# Exploring a minibinder for a DJ-1/PfpI family protein

The starting design is an 89-residue minibinder that lays its first strand alongside a strand of its target, a DJ-1/PfpI family protein from Gammaproteobacteria.

Target sequence: MKTILIIAPEGGMLLEATGIADIFTRANQLRPADAPEPHYQVTLATTQPHHVIHGASGFKLLAEHRLCDLAPHTPFDTIMVTGRGLTEEEGDQVAQWLSQAAPYARRVVSVCGGALLLTQAG

Starting design: PGPDPEDLKDGRILFHLHMVYSVKDPKMDLQVIVNVWFNTLKPRATVYILVRDKDTGKVLRKKVRVESALIFVETDRAVDEAIEEVKNN

The two are predicted to dock like this:
Amino acid sequence: MKTILIIAPEGGMLLEATGIADIFTRANQLRPADAPEPHYQVTLATTQPHHVIHGASGFKLLAEHRLCDLAPHTPFDTIMVTGRGLTEEEGDQVAQWLSQAAPYARRVVSVCGGALLLTQAG
Amino acid sequence: PGPDPEDLKDGRILFHLHMVYSVKDPKMDLQVIVNVWFNTLKPRATVYILVRDKDTGKVLRKKVRVESALIFVETDRAVDEAIEEVKNN
């Protein structure tokens, strides 16, 4: 089982975090019936001093963790950094935490999302 | 890199995730790009892998289409295969 941390910014596109979480969740649902455990354990962290992430859409997510509470040496297999629109202060906070955490992770992933071609659906 | 033409055939791209990372490996420099396309109820991905053997300087570029919902499982498999292929290049 691989541990996945998703870091989401305040005011960002919630689909980045939720879309990734749903990909991992679907893989867990599709695991072979004889598999002893899920492929992934996914958790969400906020950059804020509180557990609520306010999306640009007006929706909210409840983060299990605050980044300020996570010891950098916590062994995550994968750290997913979402949000192209991080403020300079948020970006510095995340970068500082990552400089200490990245050595303990197998991969650090930069995520960017967007709606591209809705016209083809019409 | 942009959308793979094969990903556009369905004509119903609702949401796209572009992910870039390197995988920690003592002998390889790795860059992985994963483009995930949420088309209705079956997301698909195109994975681009660049691997360079640090000892030999050999380089391999690989493009893999993932036609299943097991996007990261299949991506990890493709990366492992690319690492083995560059050693034998």

Binder His16 and Val20 form backbone hydrogen bonds with target Gly114 and Ser110. Binder Val36, Phe38 and Phe72 gather around target Ile23, while binder Asp76 makes salt bridges with target Lys2, Arg106 and Arg107.

All structures and binding outcomes here are computer predictions, not measurements. Each variant makes replacements in the reference, the best binder so far, and they carry forward only where stated.

## H18Y and K24A

Does binding get worse or better with H18Y and K24A?

Result: Neither, the prediction suggests. Binder position 18 keeps its backbone bond to target Cys112, which requires no particular side chain. Ala24 gives up the lysine's bonds to target Pro103, Ala105 and Arg106, so these appear dispensable.

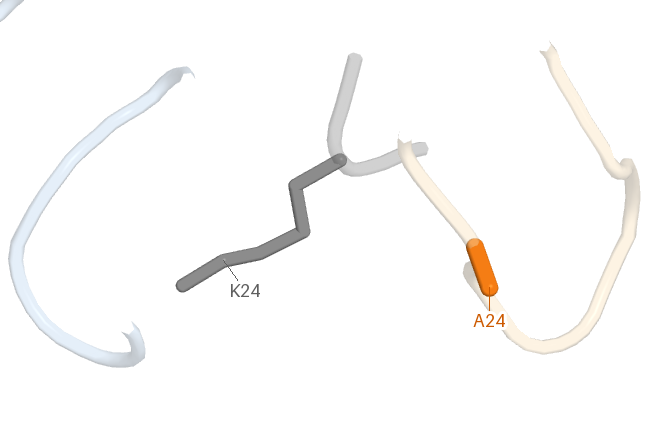
K24A, with no target residue near enough to draw; close-ups show old side chains gray, new ones orange and target residues blue. Each close-up shows one of several predicted models, with close polar atoms joined by dashes; the discussion ignores those that don't recur across predictions.

## H18L and F72V

Are H18L and F72V worth making?

Result: Probably not; binding is predicted to fall. Binder Leu18 retains the backbone bond, and Val72 still meets target Ile23 and Phe24, adding Ala27 and Tyr40. Valine may fill this hydrophobic patch less well than a ring, though neither replacement is tested alone.

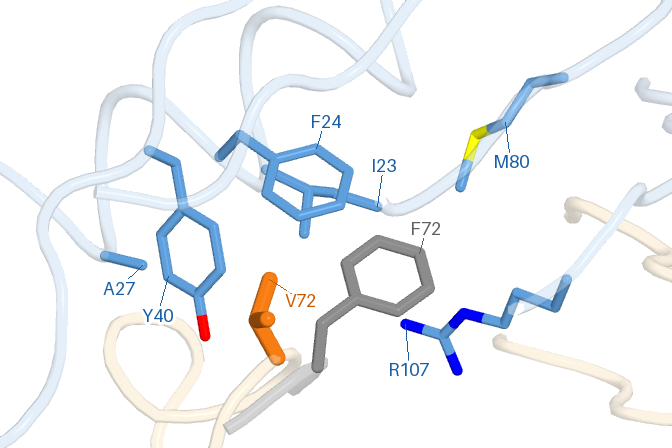
F72V among target Ile23, Phe24, Ala27 and Tyr40.

## L17S and Y21Q

What are L17S and Y21Q likely to do to binding?

Result: Next to nothing is expected. Binder Ser17 loses leucine's contact with target Glu16, and Gln21 rests against target Arg107 and Val109 without tyrosine's hydrogen bond. A new backbone bond between binder Ser22 and target Val108 may compensate.

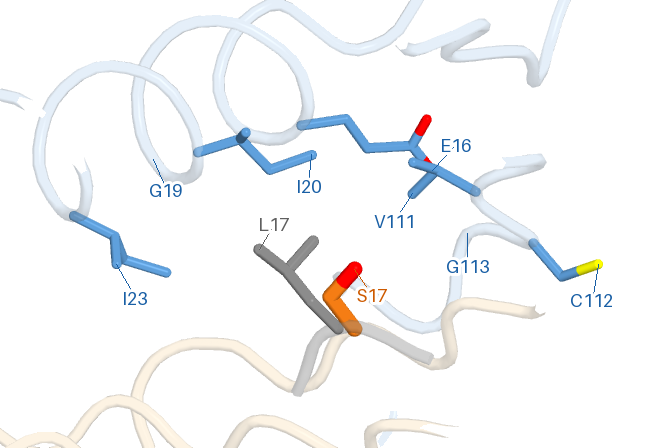
L17S near target Glu16, Ile20 and Val111.

## L8E and Y21E

Say we introduce L8E and Y21E. Gain, loss, or no real change?

Result: A predicted loss. Binder position 8 has little contact to lose. Glu21 trades tyrosine's packing against target Arg107 and Val109 for a salt bridge to Arg107, perhaps a poor exchange despite the complementary charges.

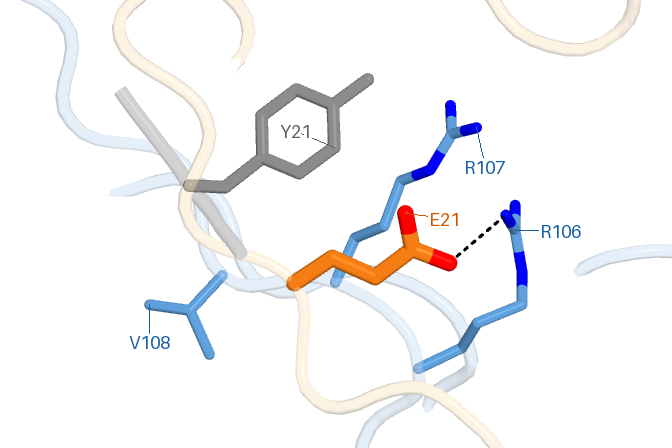
Y21E beside target Arg106, Arg107 and Val108.

## Y21I and V36E

Is binding better or worse with Y21I and V36E?

Result: Worse, by prediction. The model cannot place this variant reliably, so contacts offer no explanation. In the reference, binder Tyr21 bonds to target Arg107 and Val36 touches target Ile23, a nonpolar neighbour that may suit glutamate poorly.

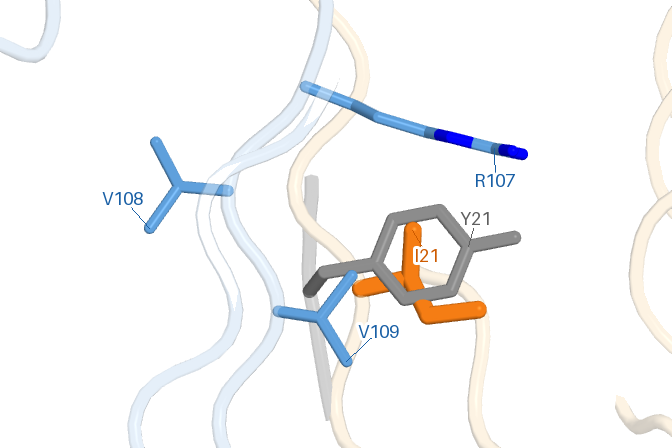
Y21I with target Arg107, Val108 and Val109.

## F38Y and A69L

Would F38Y with A69L be worthwhile?

Result: Not for binding; no real change is expected. Binder Tyr38 preserves the aromatic contact with target Ile23, and Leu69 leans on target Leu30, which alanine only grazes. The strand pairing slides, bringing binder His16 opposite target Cys112, without evident benefit.

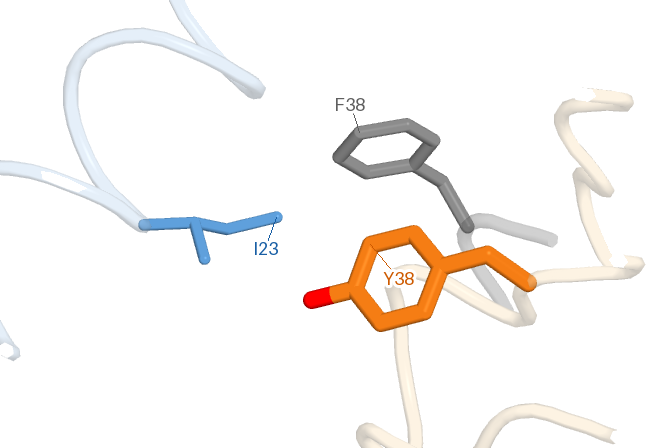
F38Y next to target Ile23.

## K24V and F72W

How are K24V and F72W likely to affect binding?

Result: They are predicted to diminish it, and no dependable bound arrangement emerges. Since binder Lys24 appears dispensable, suspicion falls on Trp72, possibly too bulky for phenylalanine's place against target Ile23 and Phe24.

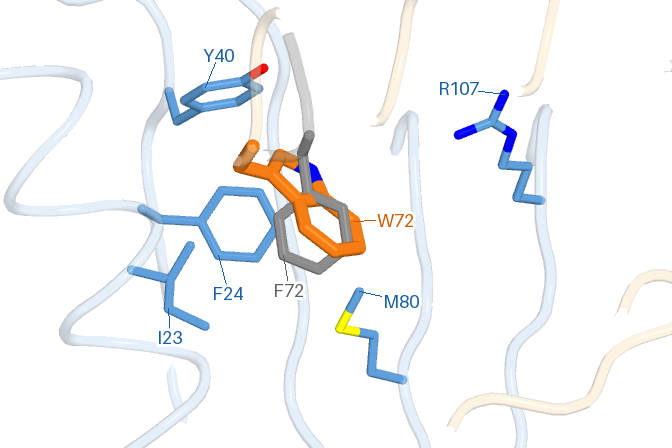
F72W with target Ile23, Phe24, Tyr40 and Met80.

## M19I

Suppose we build in M19I. Gain, loss, or neither?

Result: No real change is predicted. Binder Met19 touches target Val109 and Val111; isoleucine, in a shifted pose, touches Arg107 and Val109. Either hydrophobic side chain seems adequate.

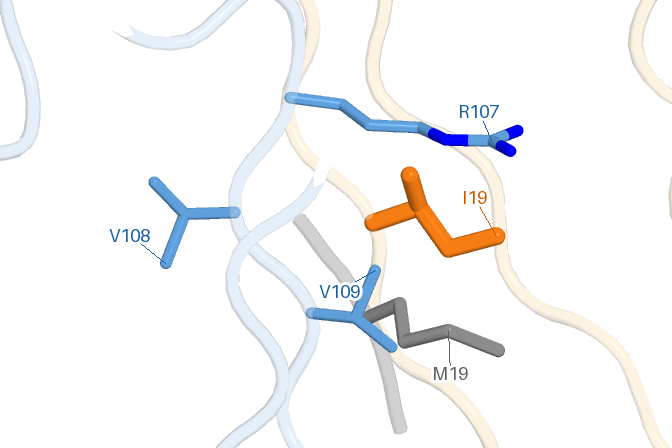
M19I alongside target Arg107, Val108 and Val109.

## V20W and S68R

Do V20W and S68R make binding worse or better?

Result: Better, the model predicts, and this variant becomes the reference. The binder shifts, moving position 20's backbone bond from target Ser110 to Val108, and the broad tryptophan ring reaches target Ala115 and Leu118. Binder Arg68 only brushes target Ile23, so the added packing is a plausible, unproven cause.

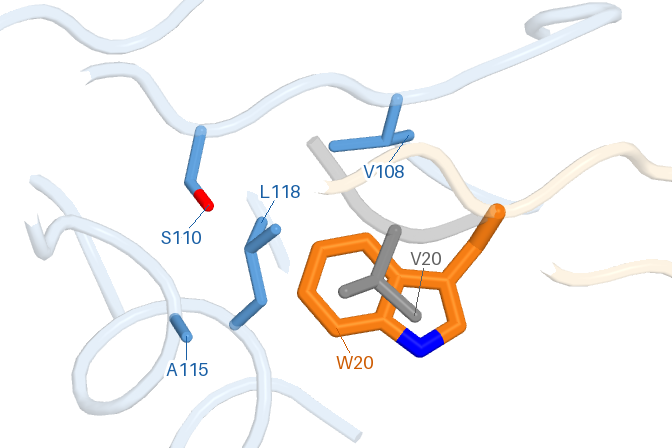
V20W with target Val108, Ser110, Ala115 and Leu118.

## W20I and S22E

How about W20I and S22E: worth it?

Result: Probably not, as weaker binding is predicted. Binder Ile20 no longer reaches target Ala115 or Leu118, and Glu22 loses serine's backbone bond and packing with target Arg106. Either loss could matter.

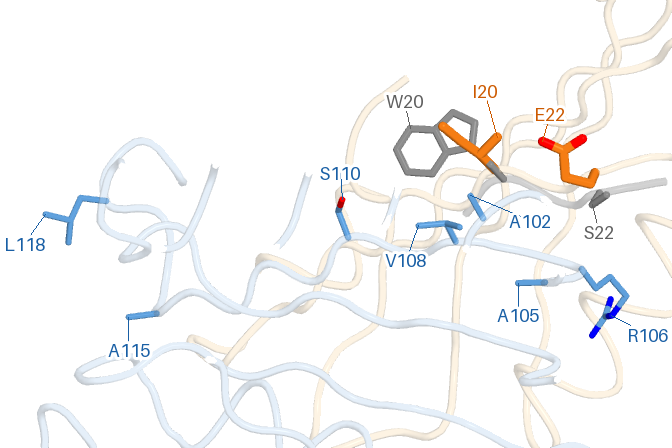
W20I and S22E with target Arg106, Val108, Ala115 and Leu118.

## W20Y and K24V

What should W20Y and K24V do to binding?

Result: Likely nothing, as modelled. Binder Val24 makes no lasting contact. Tyr20 keeps the backbone bond to target Val108 but loses Ala115 and Leu118, suggesting that tryptophan's extra reach is not essential.

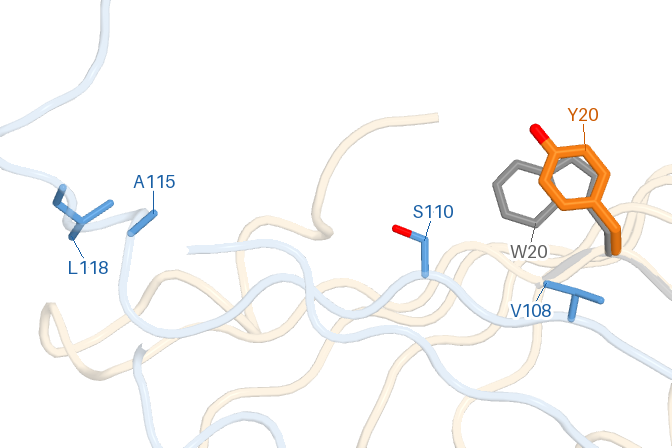
W20Y with target Val108, Ala115 and Leu118.

## D10G and S22N

Say we engineer in D10G and S22N. Gain, loss, or no change?

Result: A predicted gain, and both join the reference. Binder Asn22 keeps the backbone bond to target Arg106, while its amide, reaching farther than serine's hydroxyl, bonds to the backbone of target Ala102 and Ala105. Position 10 makes no stable contact before or after, though glycine could help indirectly.

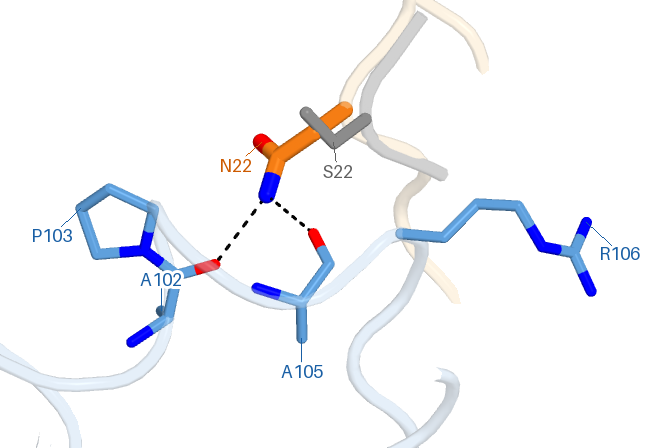
S22N beside target Ala102, Ala105 and Arg106.

## R12G

Does binding get worse or better with R12G?

Result: Better binding is predicted, so R12G carries forward. Both binder residues make the same backbone bond to target Leu117, and the contacts do not explain the gain. Glycine may let the loop bend with less strain.

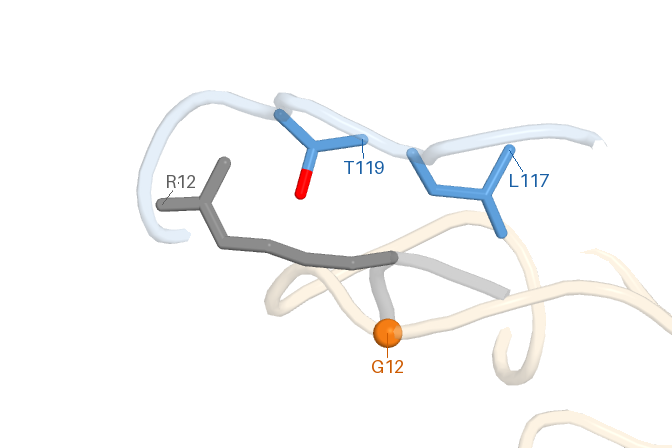
R12G near target Leu117 and Thr119.

## L17E

Is L17E worth making?

Result: Probably not; predicted binding falls sharply. Binder Leu17 nestles against target Ile20 and Val111, whereas glutamate contacts Gly113 instead. Serine is tolerated in an earlier variant, so the penalty may come from placing charge on a nonpolar surface, beyond any lost packing.

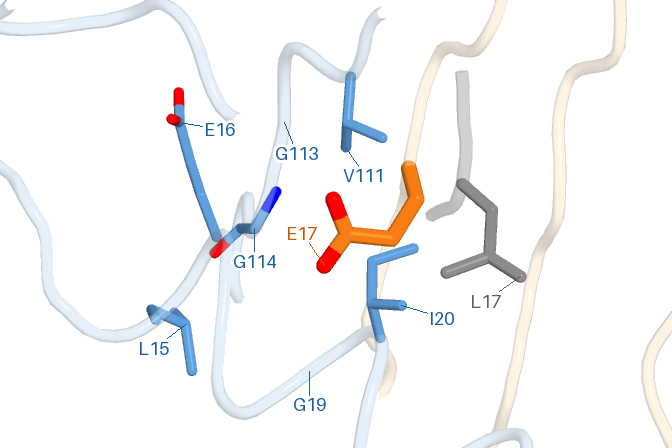
L17E among target Glu16, Ile20, Val111 and Gly113.

## F15W and F72D

What is the likely effect of F15W and F72D?

Result: Binding is expected to diminish. Binder Trp15 keeps phenylalanine's contacts and adds target Gly19. Asp72 abandons target Ile20, Ile23, Phe24 and Met80 for a hydrogen bond to Tyr40 and a salt bridge to Arg107, making lost hydrophobic packing the likelier cause.

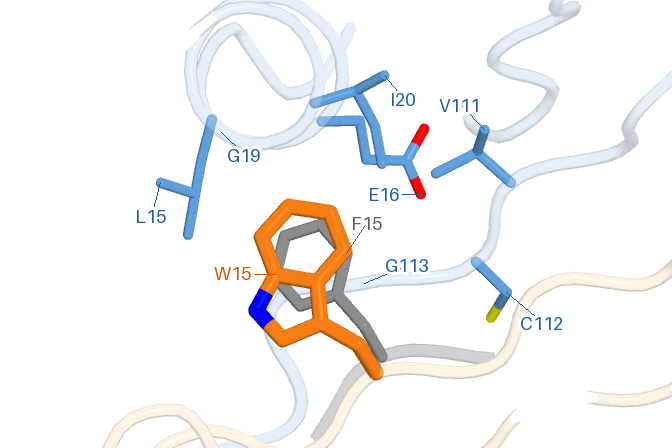
F15W among target Leu15, Glu16, Gly19, Ile20 and Val111.

## Y21D and F72E

Suppose we add Y21D and F72E. Gain, loss, or neither?

Result: A large predicted loss. Both binder acids form salt bridges with target Arg106 and Arg107, and Glu72 also with Lys2. However, both rings' packing on target Arg107 and the Ile23 patch disappears, and Glu72 approaches target Asp77. Lost burial and repulsion plausibly outweigh the new pairings.

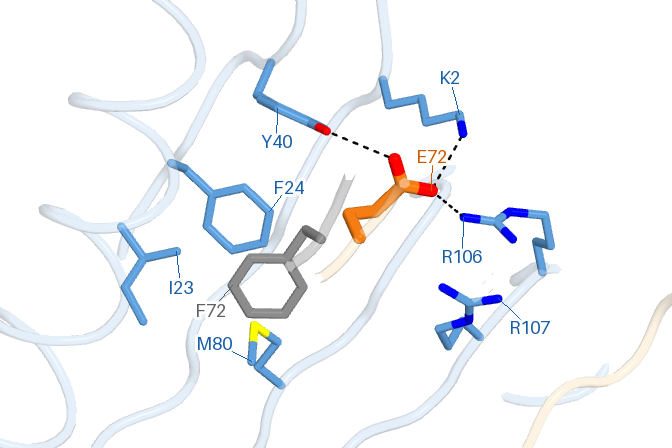
F72E with target Lys2, Phe24, Tyr40, Arg106 and Arg107.

## What the target wants

The best design carries D10G, R12G, V20W, S22N and S68R. Its interface is modelled confidently, and its predicted binding is far better than the start's.

Final design: PGPDPEDLKGGGILFHLHMWYNVKDPKMDLQVIVNVWFNTLKPRATVYILVRDKDTGKVLRKKVRVERALIFVETDRAVDEAIEEVKNN

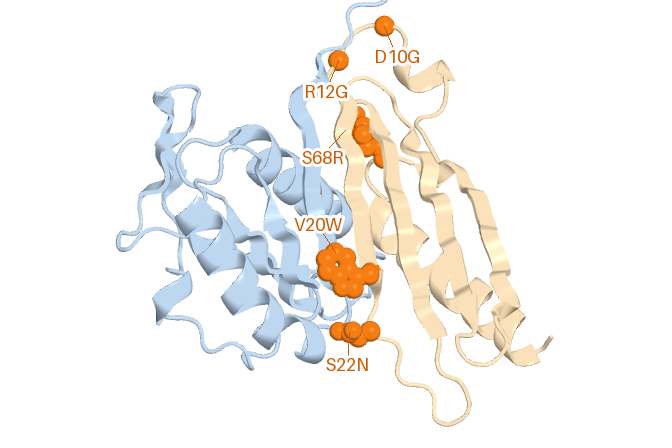
The final complex, target pale blue and binder pale orange, with side chains that differ from the start as orange spheres.

The predictions favor a binder strand whose backbone pairs with the target from Ala115 to Val108. Hydrophobic binder Phe15 and Leu17 cover target Ile20 and Val111, and an aromatic residue, tryptophan or tyrosine, suits position 20. Flanking this strand, the favored loops have Gly12 and, tested together, Gly10 and Asn22. On the binder's helix, Phe72 fills the patch around target Ile23 and Phe24, while Asp76 pairs with the target's basic residues.

Binder positions 19 and 24 appear forgiving. The predictions argue most directly against glutamate at 17. Paired replacements also caution against acids at 21, 22, 36 or 72, and against shrinking or enlarging Phe72. New salt bridges appear to be a poor substitute for close hydrophobic packing on this target.